Researcher: The target is a bacterial dimerisation domain of the glutamate/phenylalanine/leucine/valine/tryptophan dehydrogenase family. The site is an exposed strand edge and the helices beside it.

Target: MQDFYEMGHERILICQDKITGLKAIVAVHSTVCGPALGGTRMWNYTSSEEALTDVMRLSRGMTYKNAISGLNLGGGKAVIIGDSKTQKSPALFEKFGEFIDSLNGFLHYG

Starting minibinder: DESVRIYITEGNLKGGRKIQVTIERVYSDGTETERVYIIKVSPLSPEEVFEIILSFVKAVFESN

Predicted structure:
Amino acid sequence: MQDFYEMGHERILICQDKITGLKAIVAVHSTVCGPALGGTRMWNYTSSEEALTDVMRLSRGMTYKNAISGLNLGGGKAVIIGDSKTQKSPALFEKFGEFIDSLNGFLHYG
Amino acid sequence: DESVRIYITEGNLKGGRKIQVTIERVYSDGTETERVYIIKVSPLSPEEVFEIILSFVKAVFESN
């Protein structure tokens, strides 16, 4: 049985900002085929475990989807913990963008 | 500690697998700190790696 990192996740970024309320996890599964491509999901996860499970599964899925489509892109994904109807704000996404800039062009906004 | 960034990577290793965890904090007075941990675990089961990462997620999201 292989562990999580042996299956190709290259990096995990965990981000929090108390001012904006941002809680986010970013997973880069692979950059072998090129920069990682994936969107951001904002969802009211019931636990930290649920959020981490989801982002790791989704980022790996993006690697395979991009490869099957013939794109020169790797796989990545981000999740933001929160209710998109009540907790979305411009300041939250601006702060998230600041964290994502440290990943050198990892994400396309979806 | 107004914001926290934790960067987790797997290191390629002669002596086994490592997980490098870098914790960057920005405090309300503008002070910034960086701590680096290297966890030498080889071989890792999927459950062990997941639990290590989850422990950092919980420490950040649930202890603030």

Modeller: The binder's first strand pairs with that edge, and its helix lies alongside. All structures and binding outcomes here are computed, not measured.

Researcher: Binder Ile8 makes a backbone hydrogen bond with target Ile12. Does I8K at least match the starting design?

Modeller: No, it is predicted to fall short. The pose changes and Lys8 finds no lasting contact. Losing a branched, strand-favouring residue may loosen the pairing.

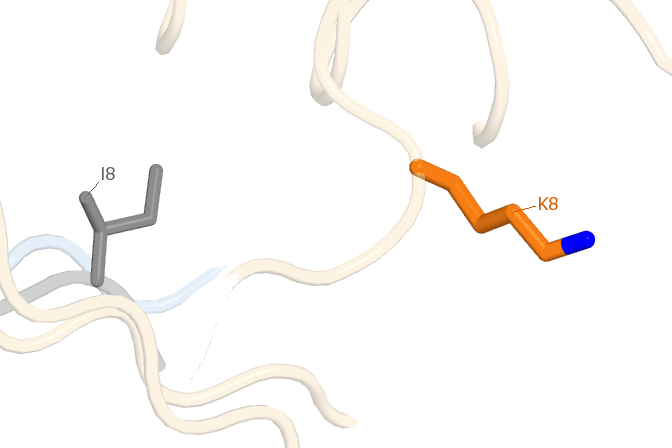
I8K, with the old binder overlaid on the new pose and no target residue near enough to draw; close-ups show old side chains gray, new ones orange and target residues blue. In every panel, a dashed line is a polar contact in that particular model; the description keeps to bonds found in a majority of the models.

Researcher: Binder Glu10 rests against target Tyr5. Would E10N help or hurt?

Modeller: It is predicted to help, and becomes the working design. Asn10 makes a backbone hydrogen bond with target Glu10. Removing a negative charge near that glutamate probably lets the strands pair further.

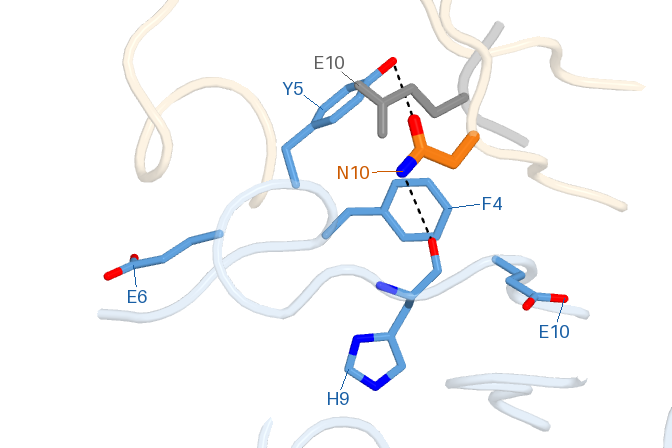
E10N near target Tyr5, His9 and Glu10.

Researcher: Do N10Y and V57K weaken or strengthen the grip? Asn10 makes that bond, and Val57 contacts target Ile14 and Ile25.

Modeller: They greatly weaken the predicted grip, leaving no reliable pose. Lysine may be unwelcome between the isoleucines, though tyrosine could share the blame.

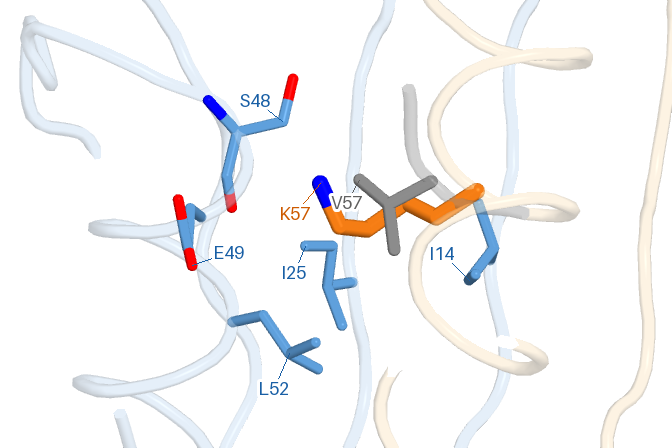
V57K near target Ile14, Ile25 and Leu52.

Researcher: Do P46Q, E51L and V57S clear the bar? Pro46 touches target Asp3, Glu51 sits near target Glu49, and Val57 meets the isoleucines.

Modeller: No, they fall short in the prediction. Gln46 grazes target Met7, Leu51 has no stable partner, and Ser57 only skims the isoleucines. Lost hydrophobic contact may outweigh any relief of charge repulsion.

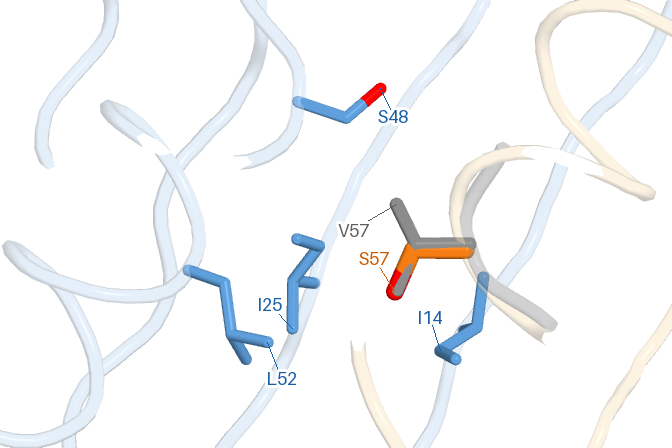
V57S near target Ile14, Ile25, Ser48 and Leu52.

Researcher: What about G11N, E47P and L54V? Of these, only Leu54 holds steady contacts, with target Ser48, Glu49 and Leu52.

Modeller: They are expected to hurt. Asn11 and Pro47 add no lasting contact, and Val54 keeps only Glu49, probably being too short for the others.

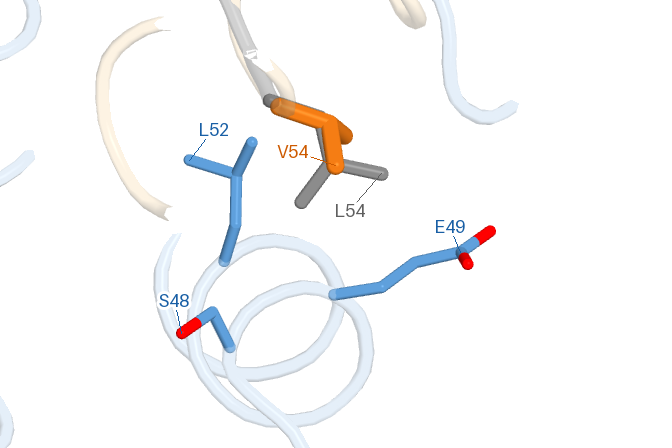
L54V near target Ser48, Glu49 and Leu52.

Researcher: And how does the grip change when L54V comes with E47K, at that same non-contacting glutamate?

Modeller: The modelled grip weakens. Lys47 brushes target Met1, and Val54 again keeps only Glu49. The repeat points to the valine, although it never appears alone.

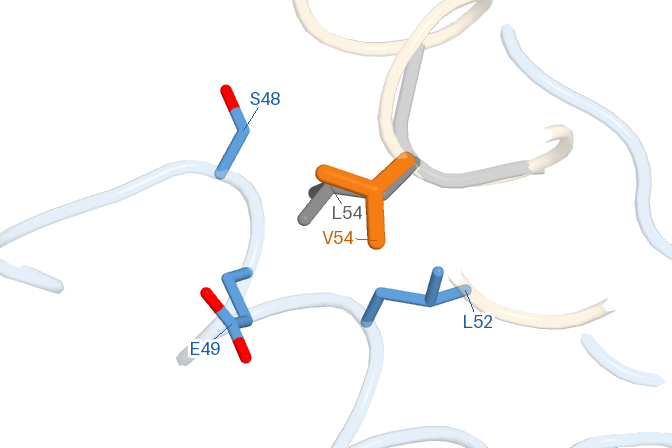
L54V beside target Ser48, Glu49 and Leu52.

Researcher: Does a candidate with V4F, F50H and E62K keep up? Val4 pairs with target Gln16, Phe50 contacts target Glu49, Leu52 and Met56, and Glu62 hydrogen-bonds to target Ser48.

Modeller: No, it is predicted to trail. Phe4 retains the pairing, but Lys62 loses its bond. His50 touches target Met1 and bonds to Glu49 while leaving Leu52 and Met56, plausibly a poor exchange for hydrophobic cover.

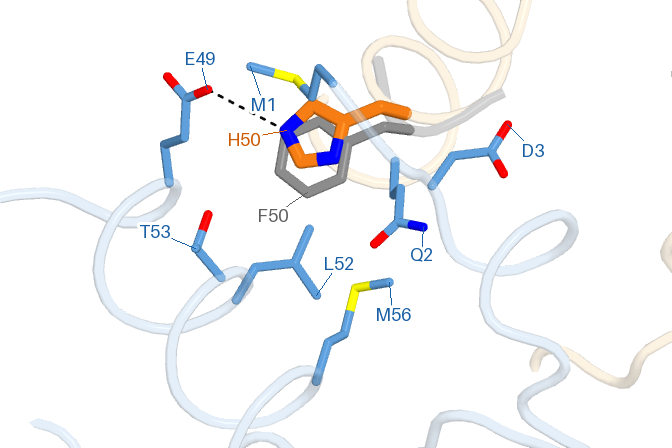
F50H near target Met1, Glu49, Leu52 and Met56.

Researcher: Would E2R, Y7F and V57A help or hurt? Glu2 lies near target Asp17, Tyr7 touches target Leu13 and hydrogen-bonds to Ser102, and Val57 contacts both isoleucines.

Modeller: They help in the prediction, giving a new working design. Arg2 turns repulsion into a salt bridge with Asp17, a plausible contributor despite nearby target Lys95. Phe7 keeps both contacts without the hydrogen bond, and Ala57 retains Ile14.

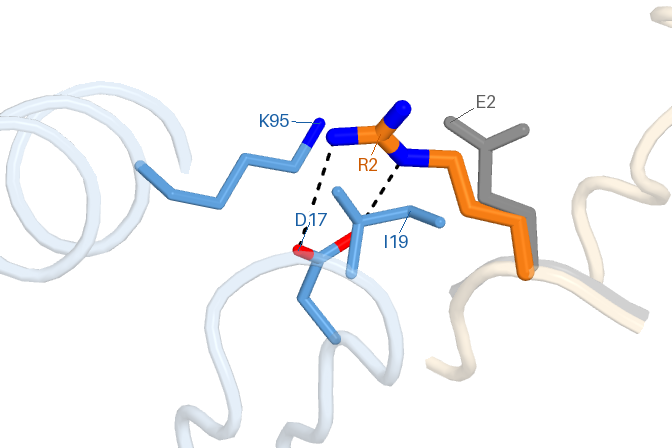
E2R near target Asp17, Ile19 and Lys95.

Researcher: What do A57K and F61L do to the grip? Ala57 touches target Ile14, while Phe61 sits among target Ile14, Gln16, Lys23, Ala24, Ile25 and Ile81.

Modeller: They are predicted to weaken it sharply. Lys57 gains contacts, including a hydrogen bond to target Ser48, but probably buries its charge. Leu61 loses Gln16, Ala24, Ile81 and a backbone bond to Lys23.

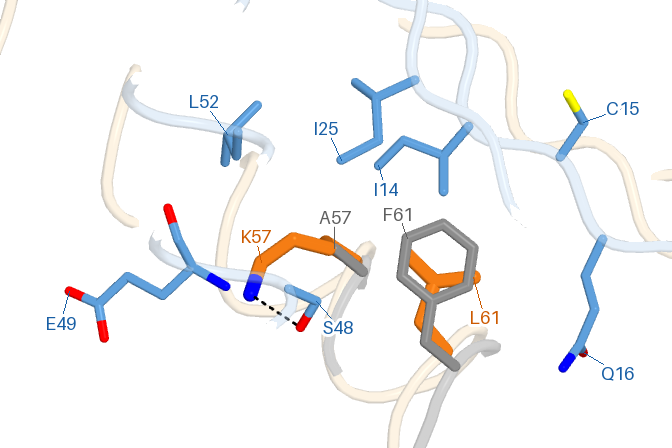
F61L and A57K near target Ile14, Gln16, Ile25 and Ser48.

Researcher: Do E24L and F56Y meet the standard? Glu24 has no regular target partner, and Phe56 grazes target Ile14.

Modeller: Yes, they are predicted to surpass it, and both carry forward. Neither position changes its contacts, so the gain has no direct explanation. Elsewhere, binder Arg5 reaches target Leu13 and binder Phe7 reaches target Leu103.

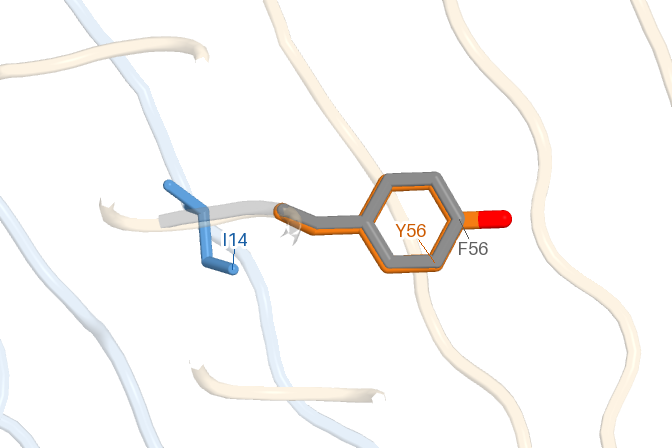
F56Y near target Ile14.

Researcher: Would I53P and Y56E help or hurt? Ile53 contacts target Phe4 and Leu52, and Tyr56 skims target Ile14.

Modeller: They hurt badly in the model, which finds no dependable pose. Proline probably disrupts the binder's helix, and glutamate puts charge near a hydrophobic surface.

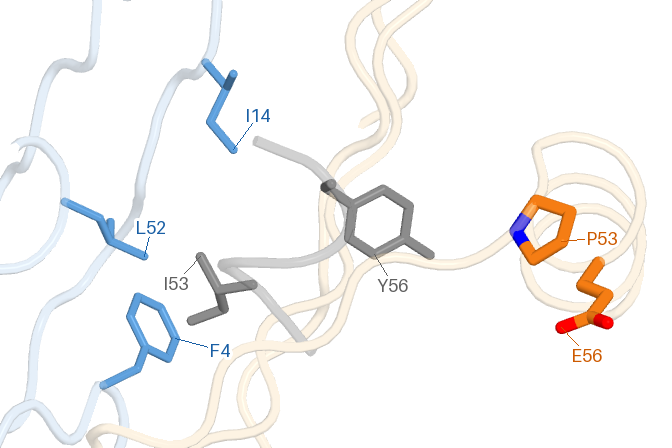
I53P and Y56E overlaid on the earlier pose, near target Phe4, Ile14 and Leu52.

Researcher: Ala57 touches target Ile14. Does A57V alone alter the grip?

Modeller: The predicted grip is essentially unchanged, so alanine stays. Val57 regains target Ile25 to no clear benefit, suggesting either small hydrophobic residue fits.

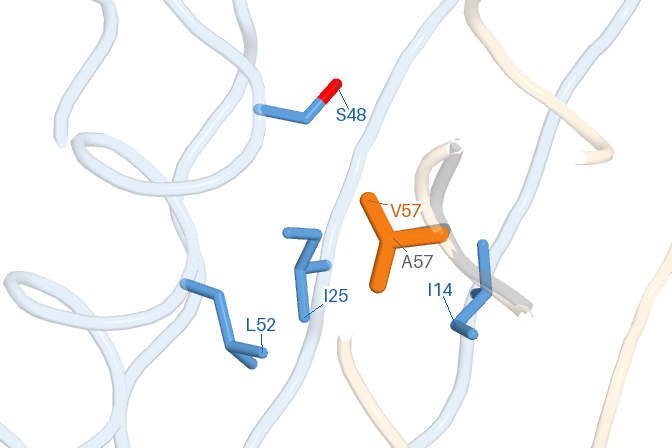
A57V near target Ile14 and Ile25.

Researcher: Do D1W, V4L and F61W clear the bar? Asp1 forms a salt bridge with target Lys18, Val4 pairs with target Gln16, and Phe61 fills its pocket.

Modeller: No, they are expected to fall short. Trp1 trades the bridge for a backbone bond, Leu4 still pairs, and binder Arg2 loses its bridge. Trp61, perhaps too bulky, shifts from target Ile14 and Lys23 toward Ser48 and Ala51.

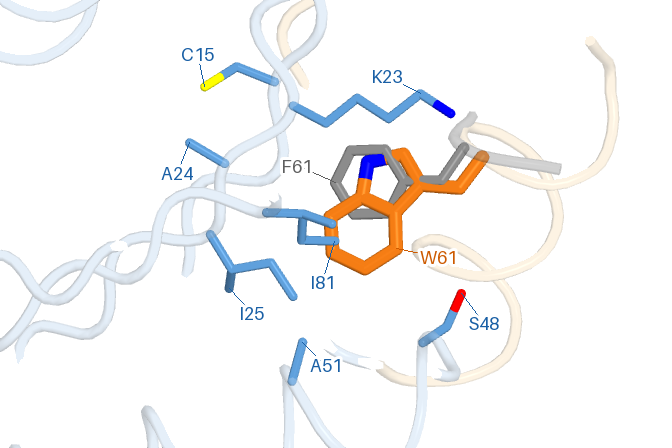
F61W near target Lys23, Ile25, Ser48, Ala51 and Ile81.

Researcher: Would N10L and A57Y help or hurt? Asn10 now hydrogen-bonds to the backbones of target His9 and Glu10, and Ala57 touches target Ile14.

Modeller: The prediction is that they hurt greatly. Leu10 keeps the Glu10 pairing but cannot make the side-chain bond to His9. Tyr57 leaves Ile14 for target Ile25, Ser48, Ala51 and Ile81, possibly crowding binder Phe61.

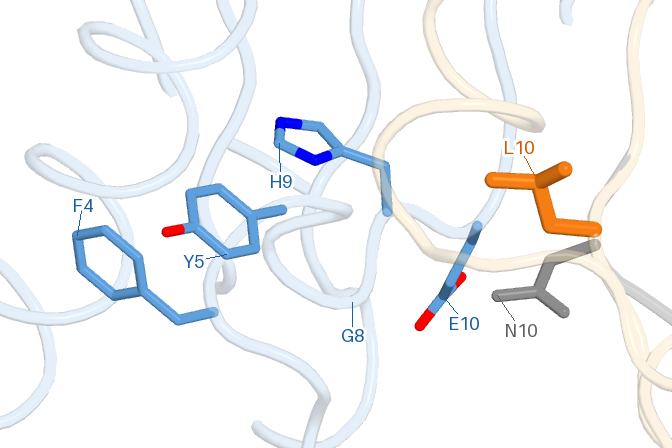
N10L near target Phe4, His9 and Glu10.

Researcher: Do I6L and P46H weaken or strengthen the grip? Ile6 pairs with target Ile14, and Pro46 brushes target Gln2, Asp3 and Glu6.

Modeller: Neither, by prediction, and the working design stands. Leu6 keeps the pairing and leans on Ile14, while His46 grazes target Met7. Both positions seem tolerant of these swaps.

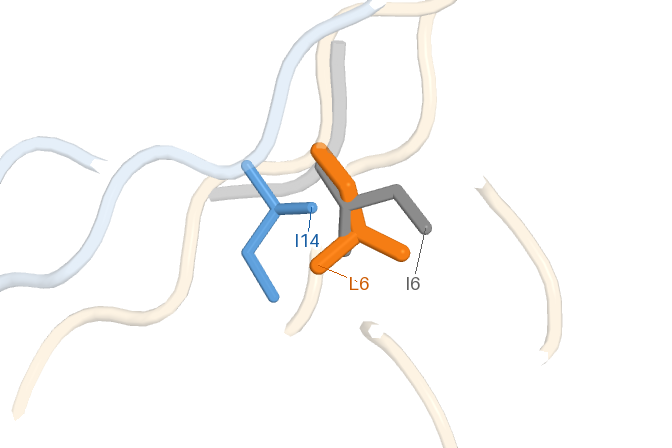
I6L near target Ile14.

Researcher: Do R5N and N10V hold their own? Arg5 lies against target Leu13 and Phe99 and hydrogen-bonds to Ser102, while Asn10 bonds to target His9 and Glu10.

Modeller: No, they are predicted to fall far short. Asn5 retains only Phe99, and Val10 only the Glu10 pairing. Lost reach and lost hydrogen bonds may both matter.

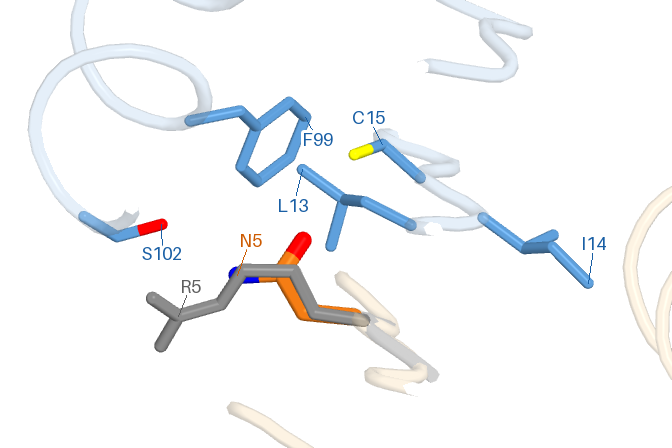
R5N near target Leu13, Phe99 and Ser102.

Researcher: Would D1S and T22I help or hurt? Asp1 has its salt bridge to target Lys18, and Thr22 just reaches target Phe106.

Modeller: They are predicted to help, and both are kept. Ser1 holds Lys18 through a backbone hydrogen bond. Ile22 and binder Leu24 now both settle against Phe106, so added hydrophobic cover may explain the gain.

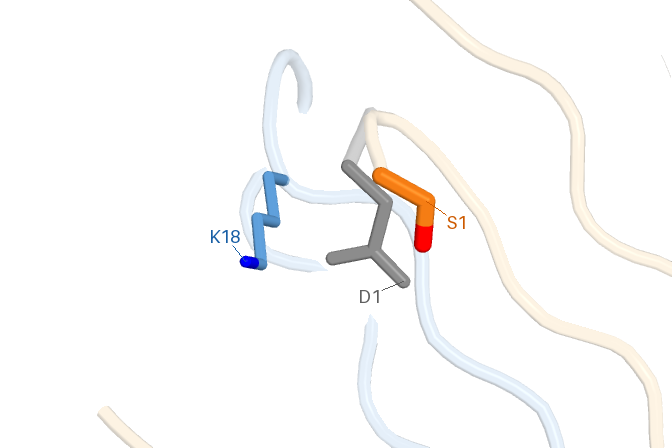
D1S near target Lys18.

Researcher: Which design comes out best?

Modeller: That one, with a confident modelled interface and far better predicted binding than the start. It carries D1S, E2R, Y7F, E10N, T22I, E24L, F56Y and V57A.

Final design: SRSVRIFITNGNLKGGRKIQVIILRVYSDGTETERVYIIKVSPLSPEEVFEIILSYAKAVFESN

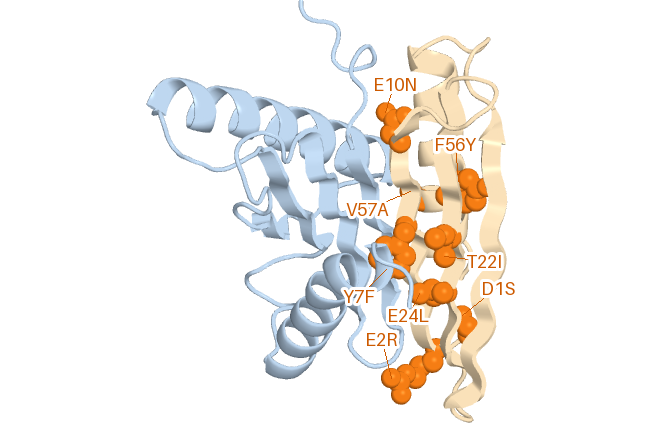
The final complex, with the target pale blue, the binder pale orange and side chains that differ from the start as orange spheres.

Researcher: What does this target want from a binder?

Modeller: The predictions favour a strand pairing through binder positions 2, 4, 6, 8 and 10 with target Lys18, Gln16, Ile14, Ile12 and Glu10. Asparagine at 10 has the clearest support, since most other preferences come from combined substitutions. Arginine suits position 2, opposite target Asp17, and position 5, reaching target Phe99 and Ser102. Hydrophobic residues at 7, 22 and 24 cover target Phe106.

On the binder's helix, they favour Phe50, Ile53 and Leu54 around target Leu52, alanine or valine at 57, and Phe61 between target Ile14, Ile25 and Ile81. They argue against lysine at 8, polar or bulky residues at 57, proline at 53, shortening 5 or 54, resizing 61 and replacing Asn10.